# Side chains at the interface of a YqjI minibinder

The target is the transcriptional regulator YqjI from Pseudomonadota.

Target sequence: MRRMFDQGDLKFVVLALIAEKPRHGYEIIKEIESRVGGAYAPSPGVIYPLLTMLEEMGLVELNASEGAKKMFAITEQGKAELETNKANVDALFARIDAARESFSSGRAPQIVRAVENLRLALRLRMERGPLSEAEVEKVAAALDTAAQVIERA

Starting binder sequence: DDELERLFNEFMETGSPESFRALYSAMTGGEVLEVDDPDDILMAMDEFFDKYRDPLRPFLRRYYAQ

Predicted starting complex, target first:
């Protein structure tokens, strides 16, 4: 699997996203995934401790949000850190943009919607109970047919 | 204490739902995480770190001191 960012890179990406607006930790993970068009999602095992480290360094601070969940907000030290490293930060976001362009060229919005519709259909069917053997074969055949069509496109 | 830190370090290394469930159970005194959907697990991780950030700081400091 391709490495998108090392931990030093993630520090600046995360810090820059928080500088755009205050965010919850899960929002940062989802935003990174969204910015690269779904090609990559950072590990929660890296992101949550990284946020704690950034807070200890004084680069971000925790603000109370509506509904008791806390958001990370950039500090003046955090803004200065981004400015000091502006060239590196700009290069990191250029890499993010390139990754999105490369991945997104194969993921038209119509395809994304169709995949989500398929996922929902499967979830709703499974909520009605397990598939019979005949139903499993029917669903598998439909998916196999779709795969064959996709391979020929 | 030593076990809790080991589980924290494993979560740092893997980021997996399994490693998180182990850390969660150890930190909460045996509670079982009741969610299975990946997005719900991520939300649970977010809430977990909101609640336990201060107790976890020493583990974090030692992890990065290496």

All structures and binding effects described here are computed predictions, and none has been measured.

## Binder helix 3 and the surface around target Y48

The first mutant, F49H+R57M+R61F, is predicted to impair binding severely. In the starting design, binder F49 rests against target Y48 and P49, binder R57 forms salt bridges with target E55 and E56, and binder R61 also pairs with E56. The mutant cannot be placed reliably on the target, so its contacts are unknown. Removing two positive charges opposite an acidic patch is a plausible cost, but the smaller, more polar ring at position 49 may contribute too.

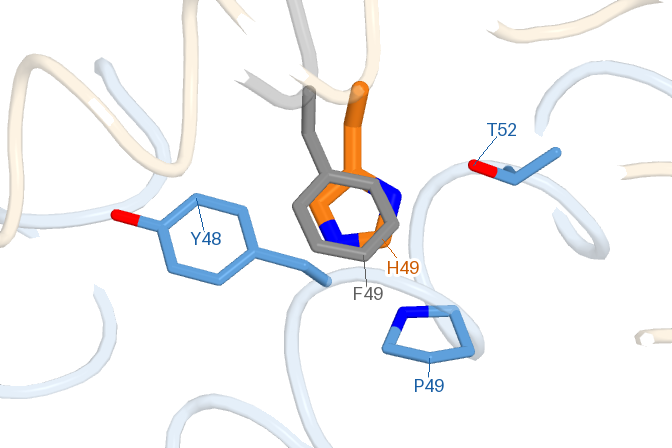
F49H beside target Y48, P49 and T52, with the old side chain in gray, the new one in orange and target residues in blue. The close-ups each come from a single predicted structure, whose polar contacts are dashed; the text goes by what most predictions agree on, which may be fewer bonds.

D46V is strongly disfavored by the calculation. Binder D46 sits against target G25, Y26 and Y48, hydrogen bonding to the backbone of the first two and also to Y48. Backbone NH groups at the start of a helix often make a good site for a carboxylate, and valine has no side-chain oxygen to offer them. No dependable binding mode emerges, and here a single substitution is responsible.

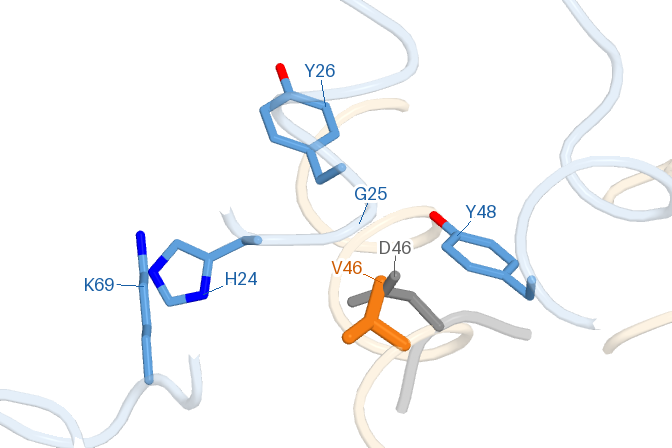
D46V with target H24, G25, Y26, Y48 and K69.

With D46L+Y64A, the modelled interface deteriorates sharply and the binder's position becomes uncertain. Leucine resembles aspartate in shape but cannot make its hydrogen bonds. Alanine removes the side chain of binder Y64, which hydrogen bonds to target Q7 and leans on target M53. The valine result suggests that position 46 could explain the loss, leaving the cost of Y64A unresolved.

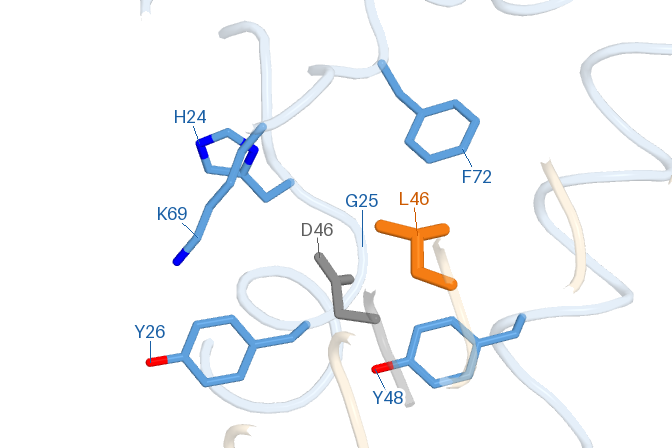
D46L among target H24, G25, Y26, Y48, K69 and F72.

F8G+E47Q is predicted to be harmless but brings no gain, so the starting design remains the running best. Binder position 8, in helix 1, has no consistent target contact with either residue. Binder E47 lies against target K69, which glutamine only grazes. Elsewhere, binder R53 trades its packing against target T52 for F72, and binder Y64 gains target P49 and L50. These shifts may roughly cancel.

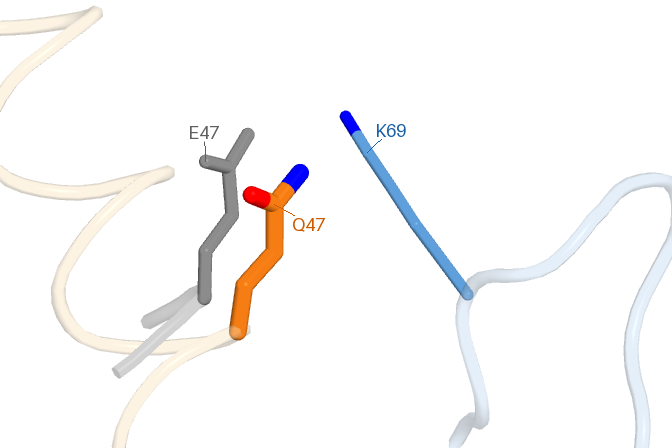
E47Q next to target K69.

The calculation strongly disfavors F49L+D50Q. Leucine keeps binder position 49 hydrophobic but lacks the flat ring that meets target Y48 and P49. Glutamine removes the charge of binder D50, which just brushes target K70. The new complex is too uncertain to inspect. Both mutants that replace F49 fare poorly, hinting that the ring matters, although neither changes it alone.

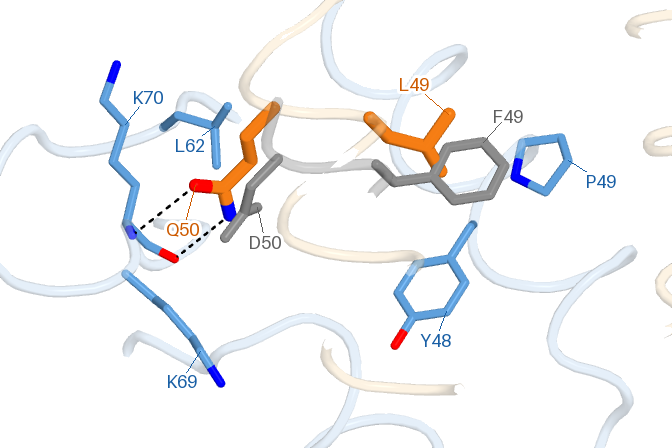
F49L+D50Q with target Y48, P49, L62, K69 and K70.

## The sites at target G25, Y26 and M53

D46N+Y64R is predicted to be very harmful, and it yields no trustworthy placement. Asparagine nearly matches binder D46 in size, but it loses the charge and swaps an acceptor oxygen for a donor group, which should suit the backbone of target G25 and Y26 less well. Arginine also puts a charge where binder Y64 offers a ring to target M53. Either change could be costly.

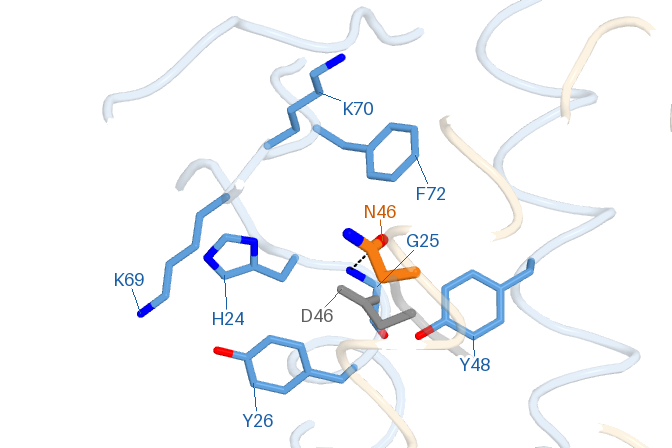
D46N near target G25, Y26, Y48 and K69.

T14S+D46E is predicted to impair binding, though less severely than the preceding mutants at position 46. Binder T14 makes only a glancing contact with target S43. Glutamate preserves the charge of binder D46 but adds a methylene group. The mutant's geometry is unresolved, so it is only an inference that the site at target G25 and Y26 prefers both a carboxylate and the short reach of aspartate.

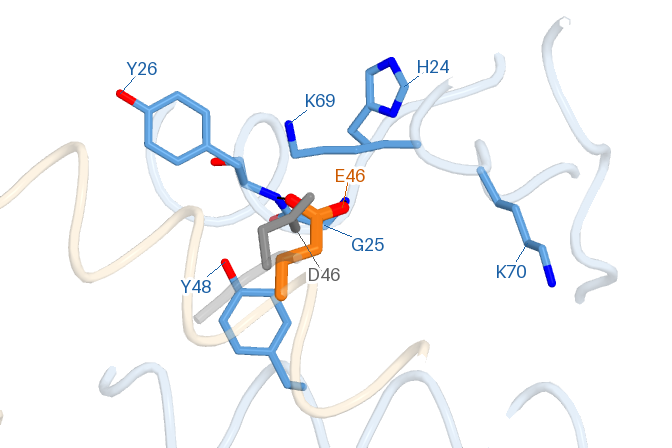
D46E facing target G25, Y26, Y48 and K69.

The modelled interface deteriorates greatly with M43Q+Y64F. Binder M43 lies against the ring of target Y26, and glutamine is a more polar partner for that surface. Phenylalanine keeps the ring of binder Y64 but drops the hydroxyl available for hydrogen bonding to target Q7. Without a credible bound structure or separate substitutions, the two effects cannot be untangled.

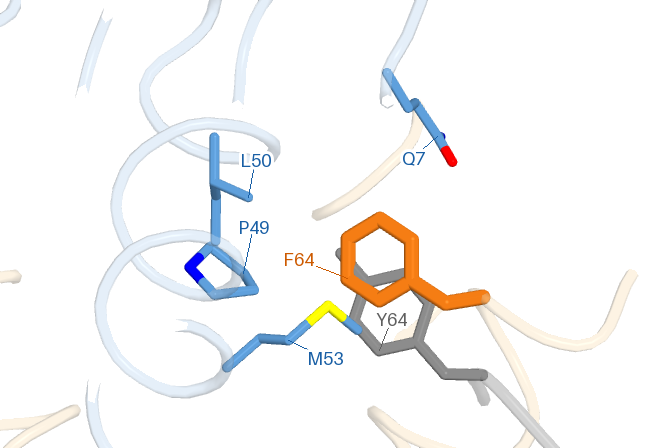
Y64F with target Q7, P49, L50 and M53.

## The target's K69 loop and nearby T52 and L62

E47T+R53Q is disfavored by the calculation. Threonine at binder position 47 scarcely reaches target K69. Binder R53 hydrogen bonds to target T52 and contacts both T52 and L62, whereas the shorter glutamine keeps only the packing against T52. Binder D46 also loses its packing against target G25 and its hydrogen bond to Y48, so some of the cost may arise away from the substituted positions.

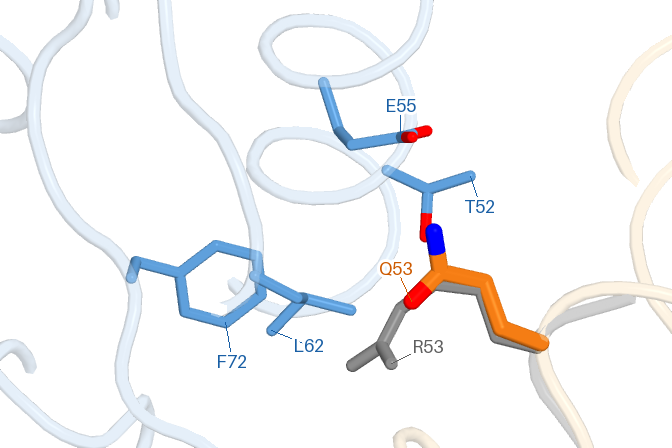
R53Q beside target T52, E55, L62 and F72.

P17A+E47D is predicted to improve binding and becomes the running best, with both substitutions carried forward. Where binder E47 simply lies against target K69, the shorter aspartate forms a salt bridge with it. Binder D46 also pairs with that lysine in this design. Binder position 17, in helix 2, has no regular target contact before or after. Better charge pairing is the likelier explanation, although replacing a helical proline could help the binder's fold.

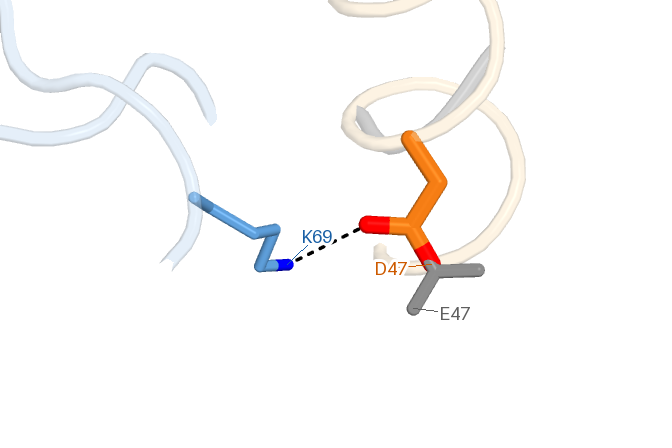
E47D opposite target K69.

Against this running best, D46Q+D47S+L60F is strongly disfavored by the calculation. It removes both binder carboxylates that pair with target K69, including the one that holds the backbone of target G25 and Y26. It also enlarges binder L60, which sits against target P49, T52 and M53. The new contacts cannot be assigned, but the earlier results make D46Q a leading suspect.

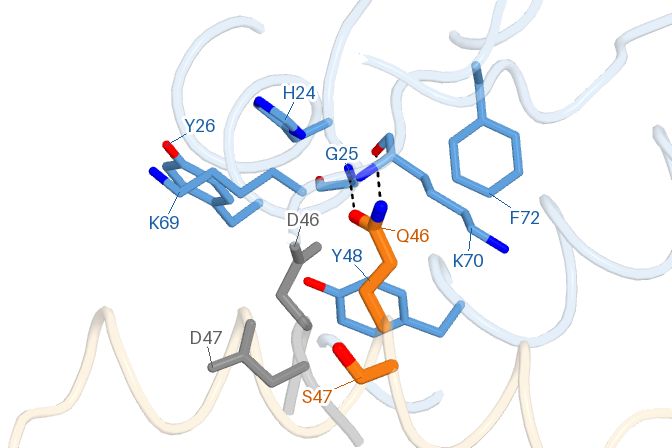
D46Q+D47S with target G25, Y26, Y48, K69 and K70.

R53L+L60M is predicted to impair binding greatly. Leucine cannot reproduce the hydrogen bond from binder R53 to target T52, and methionine brings a longer, more flexible chain to binder position 60. No well-defined complex results. Both mutants that replace R53 lose ground, which suggests that its reach or charge is useful, but each carries a second substitution.

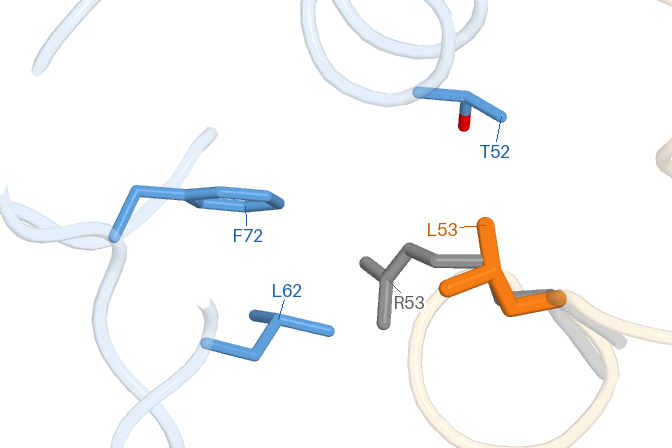
R53L near target T52, L62 and F72.

With D50N, the modelled interface deteriorates. In the running best, binder D50 contacts target K70, while asparagine meets target L62 instead. Binder D46 loses its salt bridge to target K69, and binder L42 leaves target I29. The gains, a backbone hydrogen bond between binder L42 and target Y48 and a salt bridge from binder R53 to target E55, do not compensate. An acid may suit this lysine-bearing loop, but the penalty could also reflect a rearrangement particular to asparagine.

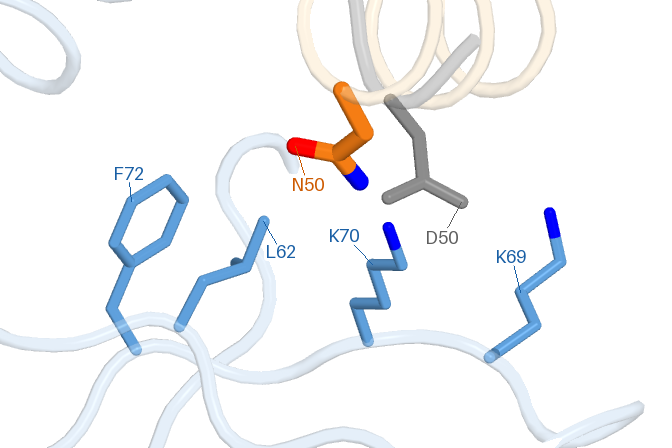
D50N among target L62, K69, K70 and F72.

## The target helix around P49 and its surroundings

L60V is favored by the calculation and joins the running best. Valine at binder position 60 touches target P49, T52 and M53, just as leucine does, so the contacts do not explain the gain. The compact side chain may simply fit this surface more comfortably. Whatever the mechanism, the credit belongs to this one substitution.

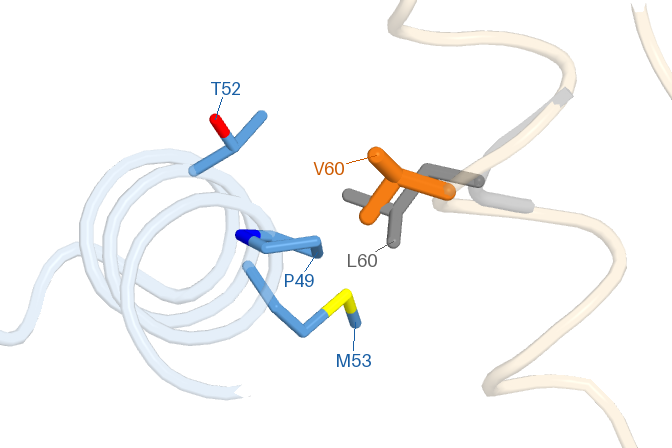
L60V against target P49, T52 and M53.

L56F+V60F+Y64L leaves predicted binding about the same and is not carried forward. Binder position 56 makes no lasting target contact either way. Binder F60 keeps target P49 and T52 and exchanges M53 for Y48, while binder L64 retains the tyrosine's contacts with target P49 and M53. Among the shifts elsewhere, binder Y63 gains target P49, binder F11 loses target P44 and G45, and binder L42 trades target P44 for K30. A large residue at position 60 is thus tolerated, at least in this combination.

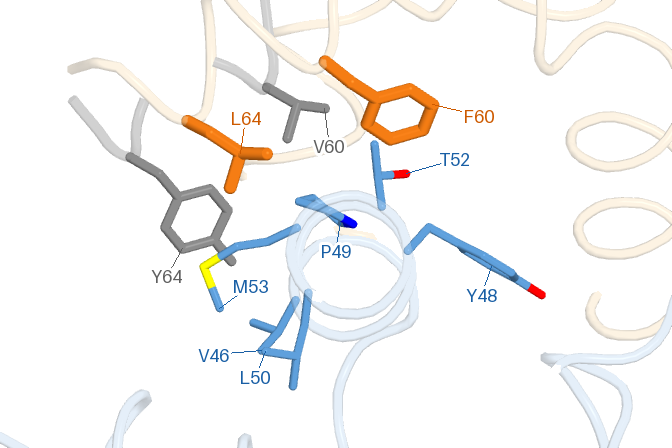
V60F+Y64L with target V46, Y48, P49, L50, T52 and M53.

M12A+D40A+F59L is predicted to be helpful, and all three substitutions enter the running best. Binder M12 rests on target P49, whereas alanine only skims target G45 and V46. Binder positions 40 and 59 have no persistent target contact before or after. The contacts offer no clear reason for the gain. The binder's helices might settle differently, but no single substitution can be credited.

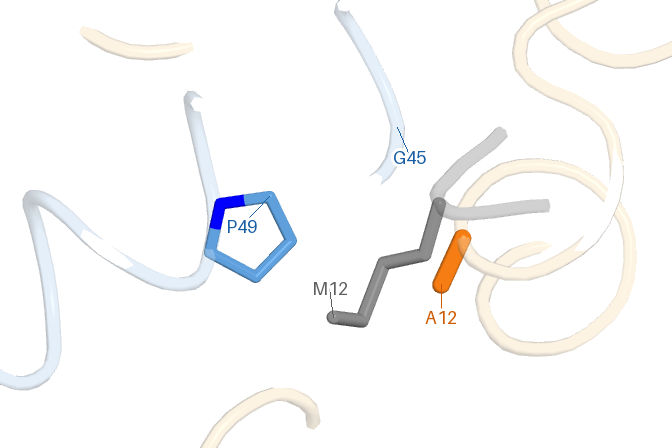
M12A near target G45 and P49.

D36E+A40D+D50L is essentially neutral in the calculation, so the running best stands. Binder positions 36, in a loop, and 40 remain without steady target partners. Binder L50 keeps the aspartate's contact with target K69 and adds L62, and binder M45 gains target Y48. Binder R53 forms a salt bridge with target E55 but also approaches the like charge of target K70. Position 50 therefore need not be acidic in this setting, perhaps because hydrophobic packing offsets the lost charge.

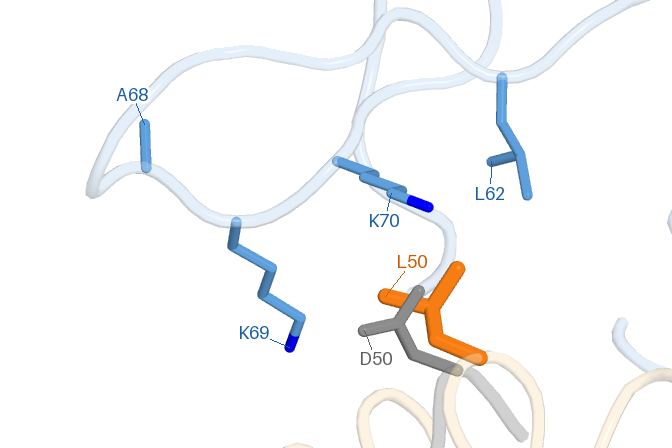
D50L with target L62, A68, K69 and K70.

## The whole interface

The best design overall is M12A+P17A+D40A+E47D+F59L+L60V, which the calculation strongly favors over the starting binder.

Final binder sequence: DDELERLFNEFAETGSAESFRALYSAMTGGEVLEVDDPDAILMAMDDFFDKYRDPLRPLVRRYYAQ

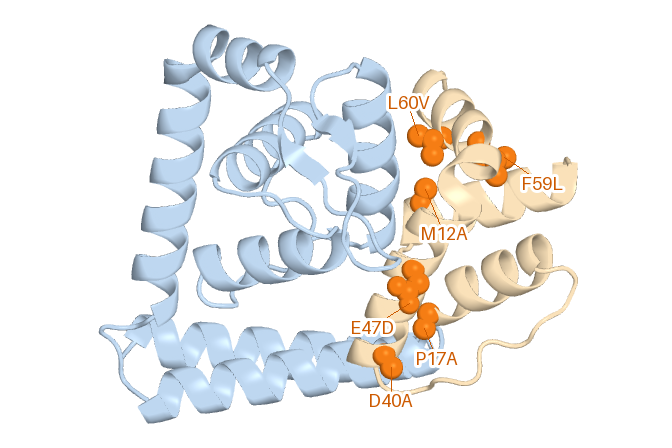
The final complex, with the target in pale blue, the binder in pale orange and side chains that differ from the start as orange spheres.

The predictions favor an interface built mainly on binder helix 3, with aspartate at position 46 as its best-supported feature. That side chain hydrogen bonds to target Y48 and the backbone of G25 and Y26, and it pairs with target K69. Every mutant that replaces it is disfavored, even with asparagine or glutamate. A second aspartate at binder position 47 adds another salt bridge to the same lysine. Complementary charges flank this site, with binder D39 facing target K30 and binder R57 and R61 facing the target's E55 and E56 patch.

Between the charges, the predictions favor hydrophobic side chains. Binder L42, M43 and M45 cover target Y26 and P44, and binder F49 meets target Y48. From helix 1, binder F8 and F11 reach target P49, P44 and G45. Valine is preferred to leucine at binder position 60, and binder Y64 lies over target P49 and M53 while hydrogen bonding to the backbone of L50.

The calculations argue most directly against replacing binder D46 or putting asparagine at position 50. They also advise keeping binder M43, F49 and the arginines at 53, 57 and 61, with less certainty because those residues change only in combination with others.